# Mutational Analysis of a Three-Helix-Face Minibinder Against Prostate and Testis Expressed Protein 1

## The target site and the starting design

The most distinctive feature of this site is a tryptophan on a β-strand, set among other aromatic and aliphatic side chains. The target is prostate and testis expressed protein 1 from Manis, a small cysteine-rich protein whose sequence here may be one domain of the whole. Its sequence is the following.

Target sequence: MTEIVQCRMCHLQFPGEECSRGRGICAAAKEEACTTGRIFKNDGTPWLTFMGCLKNCANVNRIKWSAYLVDFRCCRGSDLCNEDL

The binder is a minibinder of 93 residues, and the analysis begins from this sequence.

Starting binder sequence: NRYRRLEINIIKYLFLSFYRASAREYGVDPEAAERDFERIRRYLEALEDDVERNARAIIRDLERLLEEYDGPEYAEFRRYVRVLIPLLEALLN

Predicted structure:
């Protein structure tokens, strides 16, 4: 594991759309990880995806947040590992 | 709620990513964006201290932004602001 890993950055992506704003790369320091977060509506349909570098990233699977479900994935294994999560 | 800190951090991350990507990407005046950014950032930083008060203050500010930037040139800005309001409301529930 390197001290710095490059991660896909996407400010916010809506379902079925490309990331048209905030698309880029961020550098995750050793306390950070590449992340992909997804928020689903209560019925399981996708609503939001975001990608970037996050300090204290933790994996969570479909936790309930009011009327939403949250999926959060973290990785450091290779550059851009979060792009296809 | 053992996930409350995660929920707050998601909101902080989304706001900071949006406003740091800047008014230029969304067509908002940079000086106005900086003033709004600093005010909302202070509420976000205090969010864990008093979720109800600070979340409601942020929602009020975001609703004001939607009314201020109501022209068609700001449609994409409003689309992203409208993401944050339901998440803050979810935090209150």

The tryptophan is the target's Trp65. Around it the target offers Trp47, Phe50, Val60, Ile63 and Tyr68, a largely apolar surface. A more polar edge carries His11, Glu17, Ser20 and Arg21, with Leu12 and Phe14 close by. The binder meets this site mainly with its first and fourth helices. From helix 1, Leu6, Glu7, Ile10, Ile11, Tyr13 and Leu14 face the apolar strands, while Ser17 and Glu25 reach the polar edge. From helix 4, Arg79, Tyr80, Val83, Pro86, Leu87 and Ala90 complete the contact.

Both the structures and the effects on binding described here are computed; none is measured in an experiment. Each mutant is built on the running best, which changes only when a mutant ranks better.

## Mutations and their predicted effects

### Leu14Trp

Binder Leu14, in helix 1, rests against the target's Phe50. The mutation replaces it with a much larger aromatic side chain.

Computed binding goes down sharply, and the starting design remains the running best. Trp14 still meets Phe50 and adds the target's Leu12 and Leu48. Elsewhere, binder Leu6 loses Val60, Val83 loses Leu12 and Leu87 loses Ile39. The likely reason is size: the bulkier ring gains local contacts at the expense of its neighbours.

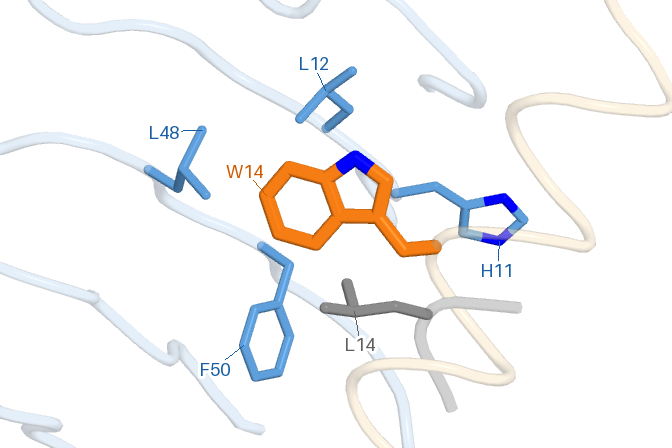
Close-up of Leu14Trp with the target's His11, Leu12, Leu48 and Phe50; the old side chain is gray, the new one orange and the target's residues blue. In every panel, a dashed line is a polar contact in that particular model; the text goes by what most predictions agree on, which may be fewer bonds.

### Tyr13Ile, Leu14Ile and Glu25Met

All three positions lie in helix 1. Tyr13 lies against the target's Phe50 and hydrogen-bonds to the backbone of Met51. Leu14 touches Phe50, and the backbone of Glu25 hydrogen-bonds to Arg21.

The mutant ranks far worse, so the running best is unchanged. Ile13 only grazes the target's Leu54, Ile14 shifts to Leu12, and Met25 has just a light touch on Arg21. Binder Leu6 does pick up Phe72. Isoleucine has no hydroxyl with which to replace the tyrosine's hydrogen bond, which probably contributes, although the three mutations cannot be separated.

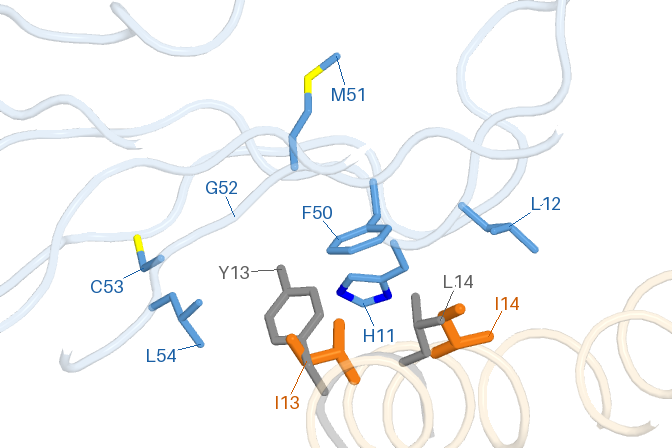
Close-up of Tyr13Ile and Leu14Ile with the target's His11, Leu12, Phe50, Met51, Gly52, Cys53 and Leu54.

### Phe18Leu, Asp36Ser and Tyr80His

Phe18, in helix 1, lightly brushes the target's His11. Asp36, in helix 2, has no steady contact with the target. Tyr80, in helix 4, rests on Leu12 and Phe14.

Taken together, these mutations are predicted to be harmless: the mutant ranks about level with the running best, which is kept. Leu18 loses even the light contact, Ser36 remains clear of the target, and His80 keeps Leu12 but not Phe14. Positions 18 and 36 have little contact to lose, which may be part of the explanation.

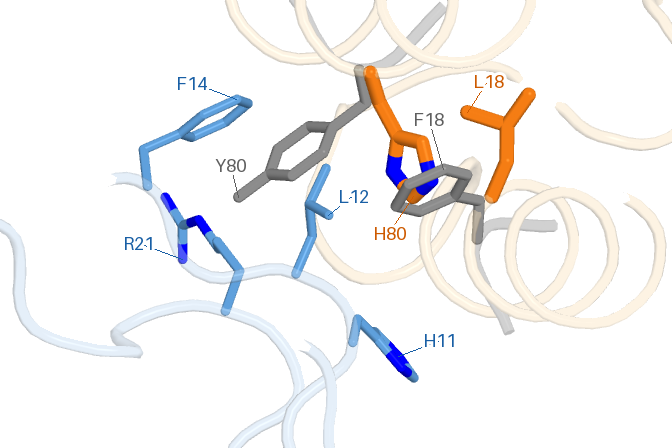
Close-up of Tyr80His and Phe18Leu with the target's His11, Leu12, Phe14 and Arg21.

### Glu7Arg, Phe18Leu and Ala90Asn

Glu7, in helix 1, lies along the target's Trp65, and Phe18 again has only its slight contact with His11. Ala90, in helix 4, sits against Trp65 and Tyr68.

A predicted loss follows, and the running best stands. Several contacts nevertheless appear. Arg7 keeps Trp65 and hydrogen-bonds to the backbone of the target's Lys64, while Leu18 rests on His11 and bonds to it through its own backbone. Binder Tyr3 gains Val60, Ile10 gains Phe72 and Tyr80 gains His11. Against this, Asn90 exchanges Tyr68 for Ser66, and Leu87 loses Trp47. Polar asparagine may suit the aromatic surface less well than alanine, but the grouping leaves this open.

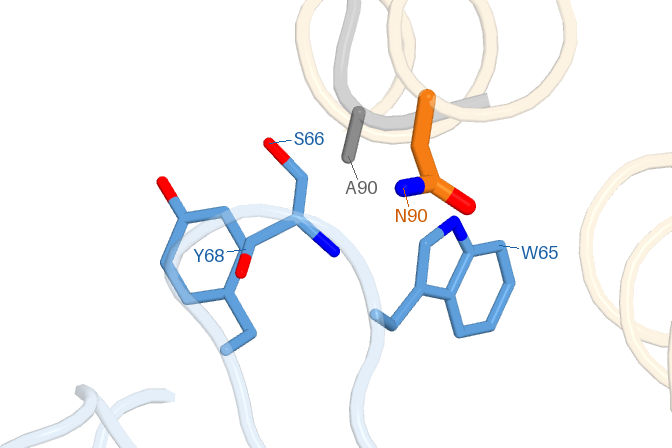
Close-up of Ala90Asn with the target's Trp65, Ser66 and Tyr68.

### Leu6Gln, Glu7Asp, Ile11Tyr and Arg79Phe

Three of these positions are in helix 1: Leu6 contacts the target's Val60, while Glu7 and Ile11 both contact Trp65. In helix 4, Arg79 lies against Phe14 and forms a salt bridge with Glu17.

The combination is predicted to destabilize the complex strongly, and it is not carried forward. The model no longer places the binder reliably, so no new contacts can be read. Phenylalanine cannot form the salt bridge of Arg79, and glutamine is more polar than the leucine that meets Val60. Either change could contribute; neither is isolated.

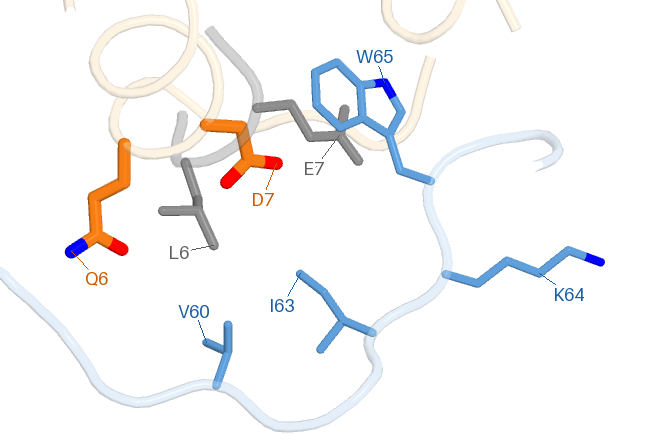
Close-up of Leu6Gln and Glu7Asp, with the mutant laid onto the earlier design's pose, and the target's Val60, Ile63, Lys64 and Trp65.

### Glu7Thr, Glu25Asn and Arg79Tyr

Glu7 still lies along the target's Trp65, and Glu25 still bonds to Arg21 through its backbone. Arg79 again combines contact with Phe14 and a salt bridge to Glu17.

Computed binding drops by a large margin, leaving the running best in place. Here too the predicted placement is too uncertain to supply new contacts. Tyrosine, like phenylalanine, lacks the positive charge that Arg79 offers to Glu17, a plausible but unisolated cause.

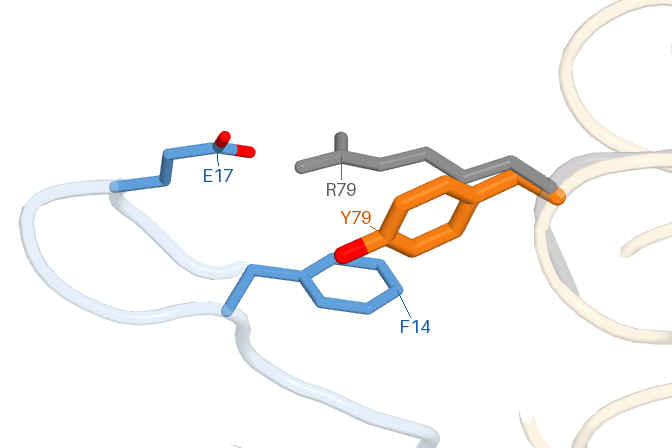
Close-up of Arg79Tyr, with the mutant laid onto the earlier design's pose, and the target's Phe14 and Glu17.

### Tyr13Gln, Ser17Gln and Ala90Ser

Tyr13 contacts the target's Phe50 and hydrogen-bonds to the backbone of Met51. Ser17, also in helix 1, touches His11, and Ala90 in helix 4 touches Trp65 and Tyr68.

The mutant ranks worse and is set aside. Gln17 actually extends its contact, reaching Met9 and His11 and bonding to His11 through its backbone, and binder Tyr80 gains a hydrogen bond to the backbone of Leu12. Gln13, however, merely skims Cys53 and Leu54, and Ser90 loses Tyr68. The missing aromatic ring at position 13 is a reasonable suspect.

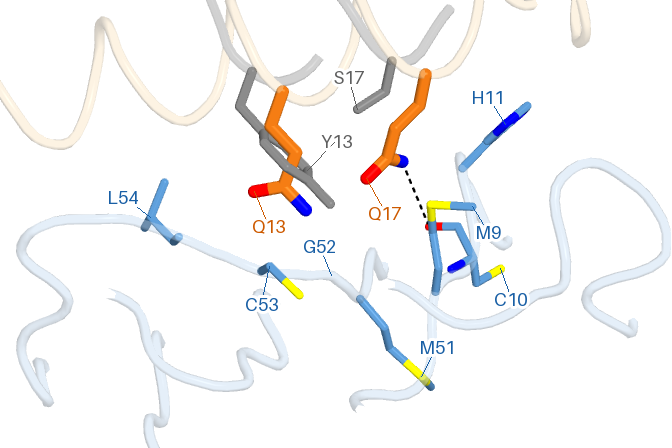
Close-up of Ser17Gln and Tyr13Gln with the target's Met9, Cys10, His11, Met51, Gly52, Cys53 and Leu54.

### Tyr26Glu

Binder Tyr26 sits in the loop after helix 1, where it rests on the target's Arg21. This single mutation replaces an aromatic side chain with an acidic one.

There is no appreciable change in predicted ranking, and the running best keeps Tyr26. Glu26 forms a salt bridge with Arg21. Binder Ile10 also gains Phe72, and Tyr80 contacts Ser20 and hydrogen-bonds to its backbone. Arginine can interact with either an aromatic ring or a negative charge, so one favorable contact may simply replace another.

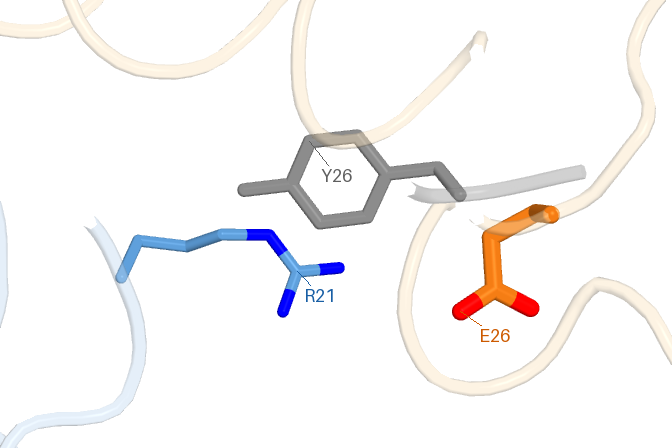
Close-up of Tyr26Glu, with the old binder laid onto the new pose, and the target's Arg21.

### Glu7Lys, Ser17Asn, Ala21Ser and Tyr80His

In helix 1, Glu7 lies against the target's Trp65, Ser17 contacts His11, and Ala21 has a faint contact with His11. Tyr80, in helix 4, covers Leu12 and Phe14.

Computed binding goes up, and all four mutations are carried forward in a new running best. Lys7 and Asn17 preserve their predecessors' contacts. Ser21 hydrogen-bonds to the target's Arg21, while His80 keeps Leu12 and Phe14, adds Arg21 and hydrogen-bonds to Ser20. Binder Pro86 gains Tyr68, although Tyr26 loses Arg21. The added polar side chains suit this polar edge and may explain part of the gain, which belongs to the group as a whole.

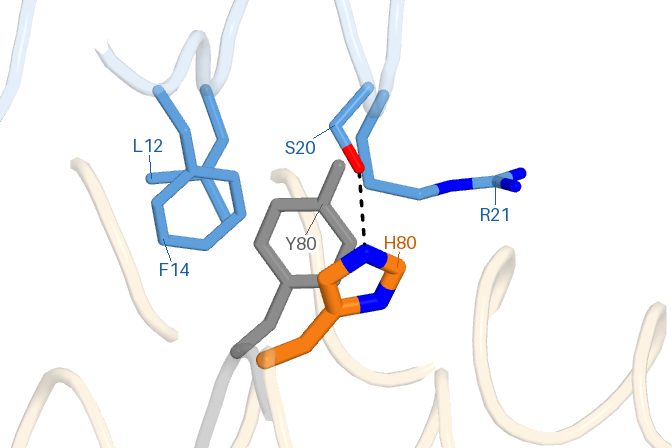
Close-up of Tyr80His with the target's Leu12, Phe14, Ser20 and Arg21.

### Glu25Asp

In the running best, helix 1 residue Glu25 forms a salt bridge with the target's Arg21. The mutation keeps the negative charge but shortens the side chain.

This change alone is predicted to be harmful, so Glu25 is retained. Asp25 stays against Arg21 and bonds to it through its backbone, but the salt bridge is gone. Phe18 and Ser21 of the binder also lose Arg21, while Tyr26 gains it and the backbone of Asn17 bonds to His11. The shorter acid probably pairs less effectively with the arginine.

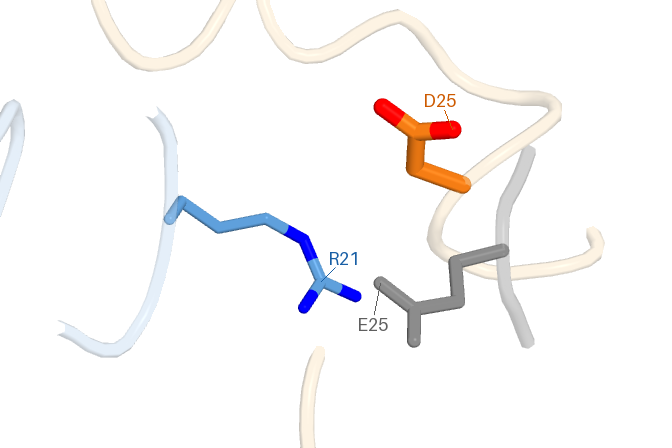
Close-up of Glu25Asp with the target's Arg21.

### Leu14Ser, Asn17Asp and Tyr26His

Leu14 touches the target's Phe50 and Asn17 touches His11, both from helix 1. In the following loop, Tyr26 now has only marginal contact with Arg21.

The mutant ranks far worse, and none of its mutations is kept. Ser14 still contacts Phe50, Asp17 has no steady partner, and His26 is as loosely placed as Tyr26. Binder Val83 gains Trp47. Serine offers a smaller, more polar surface to Phe50 than leucine does, a likely but unproven contributor.

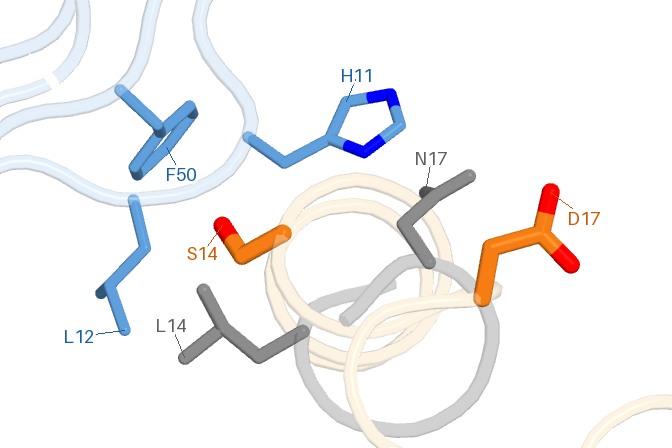
Close-up of Leu14Ser and Asn17Asp with the target's His11, Leu12 and Phe50.

### His80Tyr

His80, in helix 4, contacts the target's Leu12, Phe14 and Arg21 and hydrogen-bonds to Ser20. This mutation restores the tyrosine of the starting design while leaving the rest of the running best intact.

The reversal brings a predicted loss, and His80 stays. Yet Tyr80 keeps every one of those contacts, including the hydrogen bond, and lies more fully against Ser20. Binder Tyr26 regains Arg21, while Ser21 loses its hydrogen bond to that residue. The contacts at position 80 do not explain the result; the lost bond at Ser21 is the only visible clue.

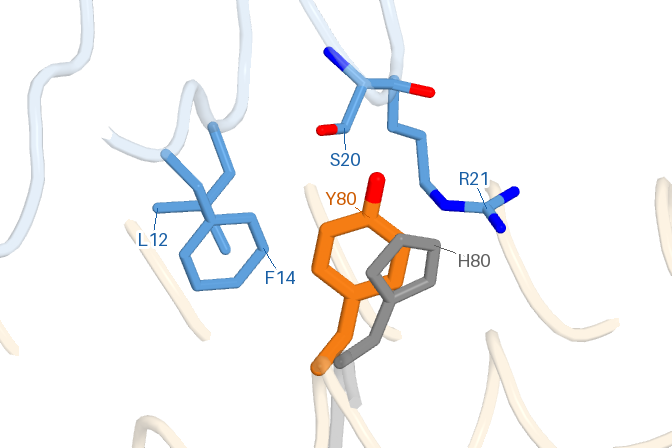
Close-up of His80Tyr with the target's Leu12, Phe14, Ser20 and Arg21.

### Lys7Leu, Ser22Glu and Ala90Lys

Lys7, in helix 1, lies along the target's Trp65, and Ser22 in the same helix makes slight contact with Arg21. Ala90, in helix 4, rests against Trp65 and Tyr68.

Together these mutations are predicted to be severely harmful, and the running best does not change. No trustworthy placement emerges, so the new side chains cannot be assigned contacts. A long, charged lysine is a poor substitute for a small alanine beside two aromatic residues, which may matter here, but the other mutations could matter as well.

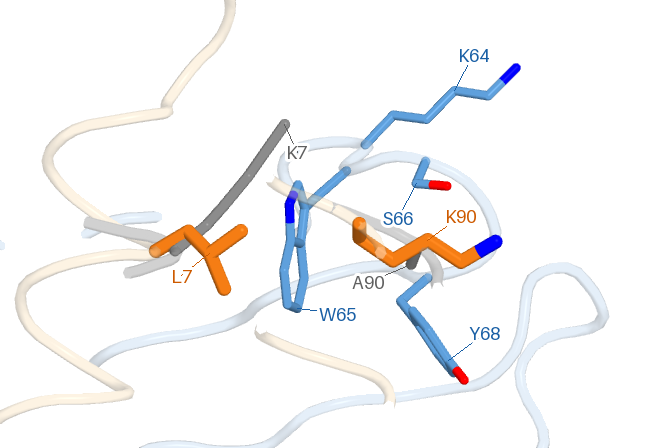
Close-up of Ala90Lys and Lys7Leu with the target's Lys64, Trp65, Ser66 and Tyr68.

### Ser21Glu, Val83Met and Ala90Ser

Ser21, in helix 1, hydrogen-bonds to the target's Arg21. In helix 4, Val83 touches Leu12, Phe14 and Leu48, and Ala90 touches Trp65 and Tyr68.

A large predicted loss results, and the running best is retained. The mutant's position on the target is again too uncertain to interpret. Glu21 has a charge opposite to that of Arg21, so simple charge matching does not anticipate this outcome. The greater length of Met83 is one possible cause among the three mutations.

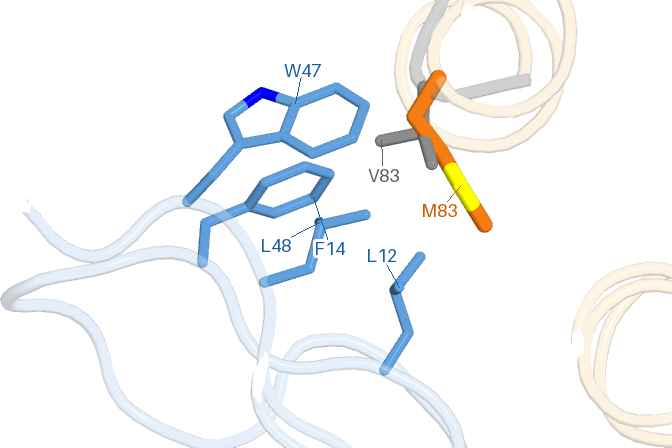
Close-up of Val83Met with the target's Leu12, Phe14, Trp47 and Leu48.

### Tyr19Arg

Tyr19 lies in helix 1 but has no steady contact with the target. The mutation exchanges its aromatic side chain for a positively charged one.

This single mutation is predicted to be helpful, and Arg19 enters the running best. Arg19 itself makes no steady contact either. Around it, Asn17 hydrogen-bonds to the backbone of the target's His11, Arg20 rests on His11, and Ser21 moves its hydrogen bond from Arg21 to His11. Tyr13 loses its bond to the backbone of Met51, and Phe18 loses Arg21. These mixed changes do not clearly explain the gain.

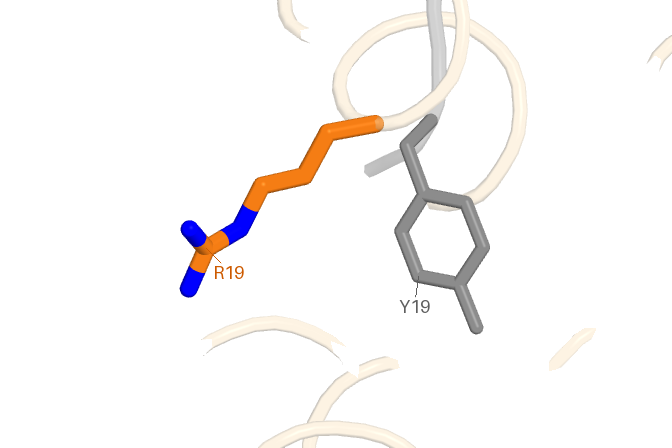
Close-up of Tyr19Arg, with the old binder laid onto the new pose; no target residue is close enough to be drawn.

### Asn1Asp, Asn9Met and Arg20Glu

Asn1, in the loop before helix 1, and Asn9, within that helix, have no steady target contact. Arg20, further along helix 1, lies against the target's His11.

The mutant ranks better, and all three mutations join the running best. Asp1 remains without a contact. Met9 reaches the target's Leu54, and Glu20 stays on His11 while hydrogen-bonding to it. Binder Tyr3 gains Val60, Ile10 gains Phe72, and Tyr13 hydrogen-bonds to the backbone of Cys53. Apolar methionine is a natural match for Leu54, a plausible part of a gain that remains shared.

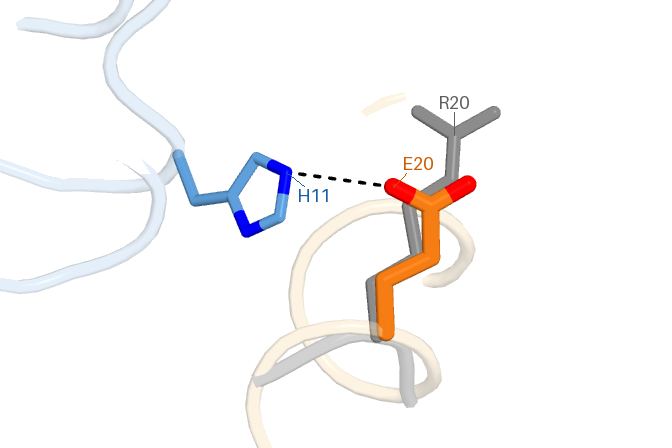
Close-up of Arg20Glu with the target's His11.

### Tyr13Arg, Glu25Leu, Leu87Ile and Leu91Ile

Tyr13 now rests on the target's Phe50 and Leu54 and bonds to the backbone of Cys53. Glu25 lies against Arg21 and hydrogen-bonds to the backbone of Gly22. In helix 4, Leu87 meets Ile39, Trp47 and Trp65, while Leu91 has a glancing contact with Trp65.

Computed binding goes down, and the running best is preserved. Arg13 has only weak contacts, spread from His11 to the stretch between Phe50 and Leu54, and Leu25 has none that persist. Ile87 matches Leu87, Ile91 settles on Trp65, and the backbone of Ala90 bonds to Trp65, though Pro86 loses Tyr68. Leucine cannot offer Arg21 the negative charge of Glu25, which may account for some of the loss.

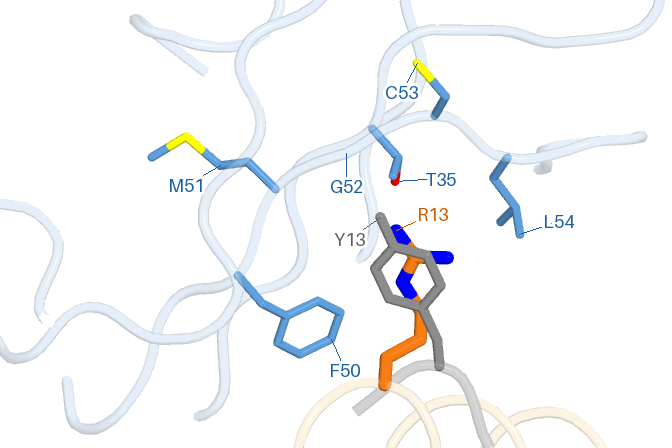
Close-up of Tyr13Arg with the target's Thr35, Phe50, Met51, Gly52, Cys53 and Leu54.

### Met9Leu

Met9, in helix 1, contacts the target's Leu54. This mutation exchanges one apolar side chain for another.

The two versions rank about the same, and Met9 is kept. Leu9 maintains the contact with Leu54, while binder Leu6 gains Phe72. Since both side chains are apolar and of similar size, either appears able to serve here.

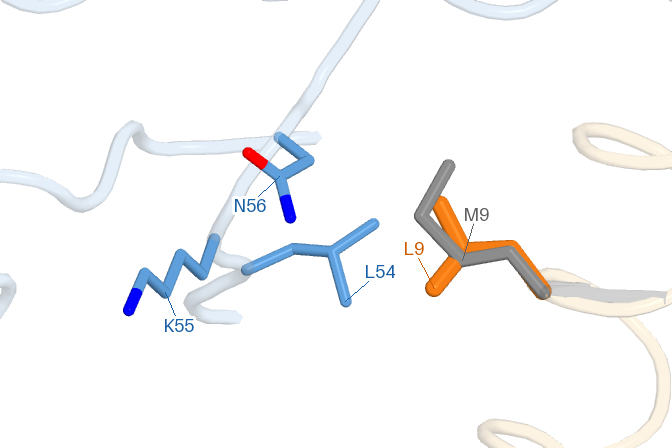
Close-up of Met9Leu with the target's Leu54, Lys55 and Asn56.

## The best design

The overall best is the mutant that introduces Asp1, Met9 and Glu20. It also carries Lys7, Asn17, Arg19, Ser21 and His80 from the earlier gains. Its predicted ranking is far better than that of the starting design, and its modelled interface is confident.

Best binder sequence: DRYRRLKIMIIKYLFLNFRESSAREYGVDPEAAERDFERIRRYLEALEDDVERNARAIIRDLERLLEEYDGPEYAEFRRHVRVLIPLLEALLN

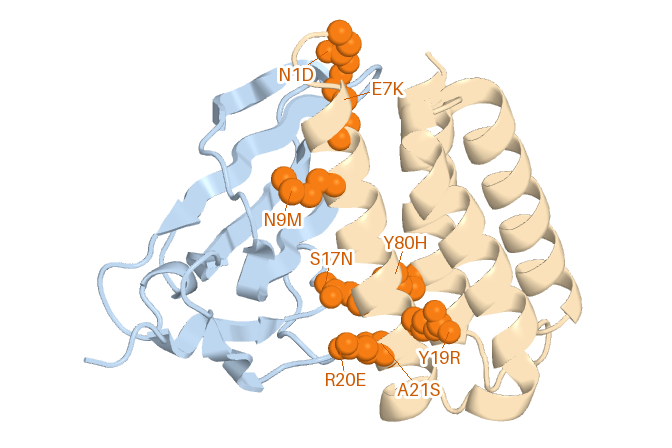
The whole final complex, with the target in pale blue, the binder in pale orange and the side chains that differ from the start shown as orange spheres.

## What this target wants from a binder

The predictions favor an apolar helix 1 face against the target's strands. Leu6, Ile10, Ile11 and Leu14 supply it, with Met9 or Leu9 meeting Leu54. At position 14, the larger tryptophan is harmful by itself; isoleucine and serine also appear in losing mutants, but only in company. Tyr13 combines an aromatic surface with a hydrogen bond to the target's backbone, and mutants with isoleucine, glutamine or arginine there all rank worse, though never in isolation.

Position 7 favors lysine in the best design, where it contacts Trp65 and hydrogen-bonds to the backbone of Lys64. Arginine can make the same contacts within a losing group, so these contacts alone do not guarantee a gain.

Along the polar edge, the predictions favor Asn17, Glu20 and Ser21 near His11, and Glu25 near Arg21. Glu25 has the firmest support, since even the shortening to aspartate is harmful alone. The loop at position 26 is more tolerant, accepting tyrosine or glutamate about equally.

On helix 4, the best-supported choice is His80, although its contacts do not show why it surpasses tyrosine. Arg79 pairs with Glu17, and both aromatic replacements occur in strongly losing groups. Val83, Pro86 and Leu87 provide apolar contact, and Ala90 should probably stay small and apolar beside Trp65 and Tyr68, since asparagine, serine and lysine appear only in losing mutants. Finally, Arg19 is a reminder that a residue without direct contact can still alter predicted binding. The safest course is to preserve the apolar core and the charge pairing at the edge, and to test uncertain positions one at a time.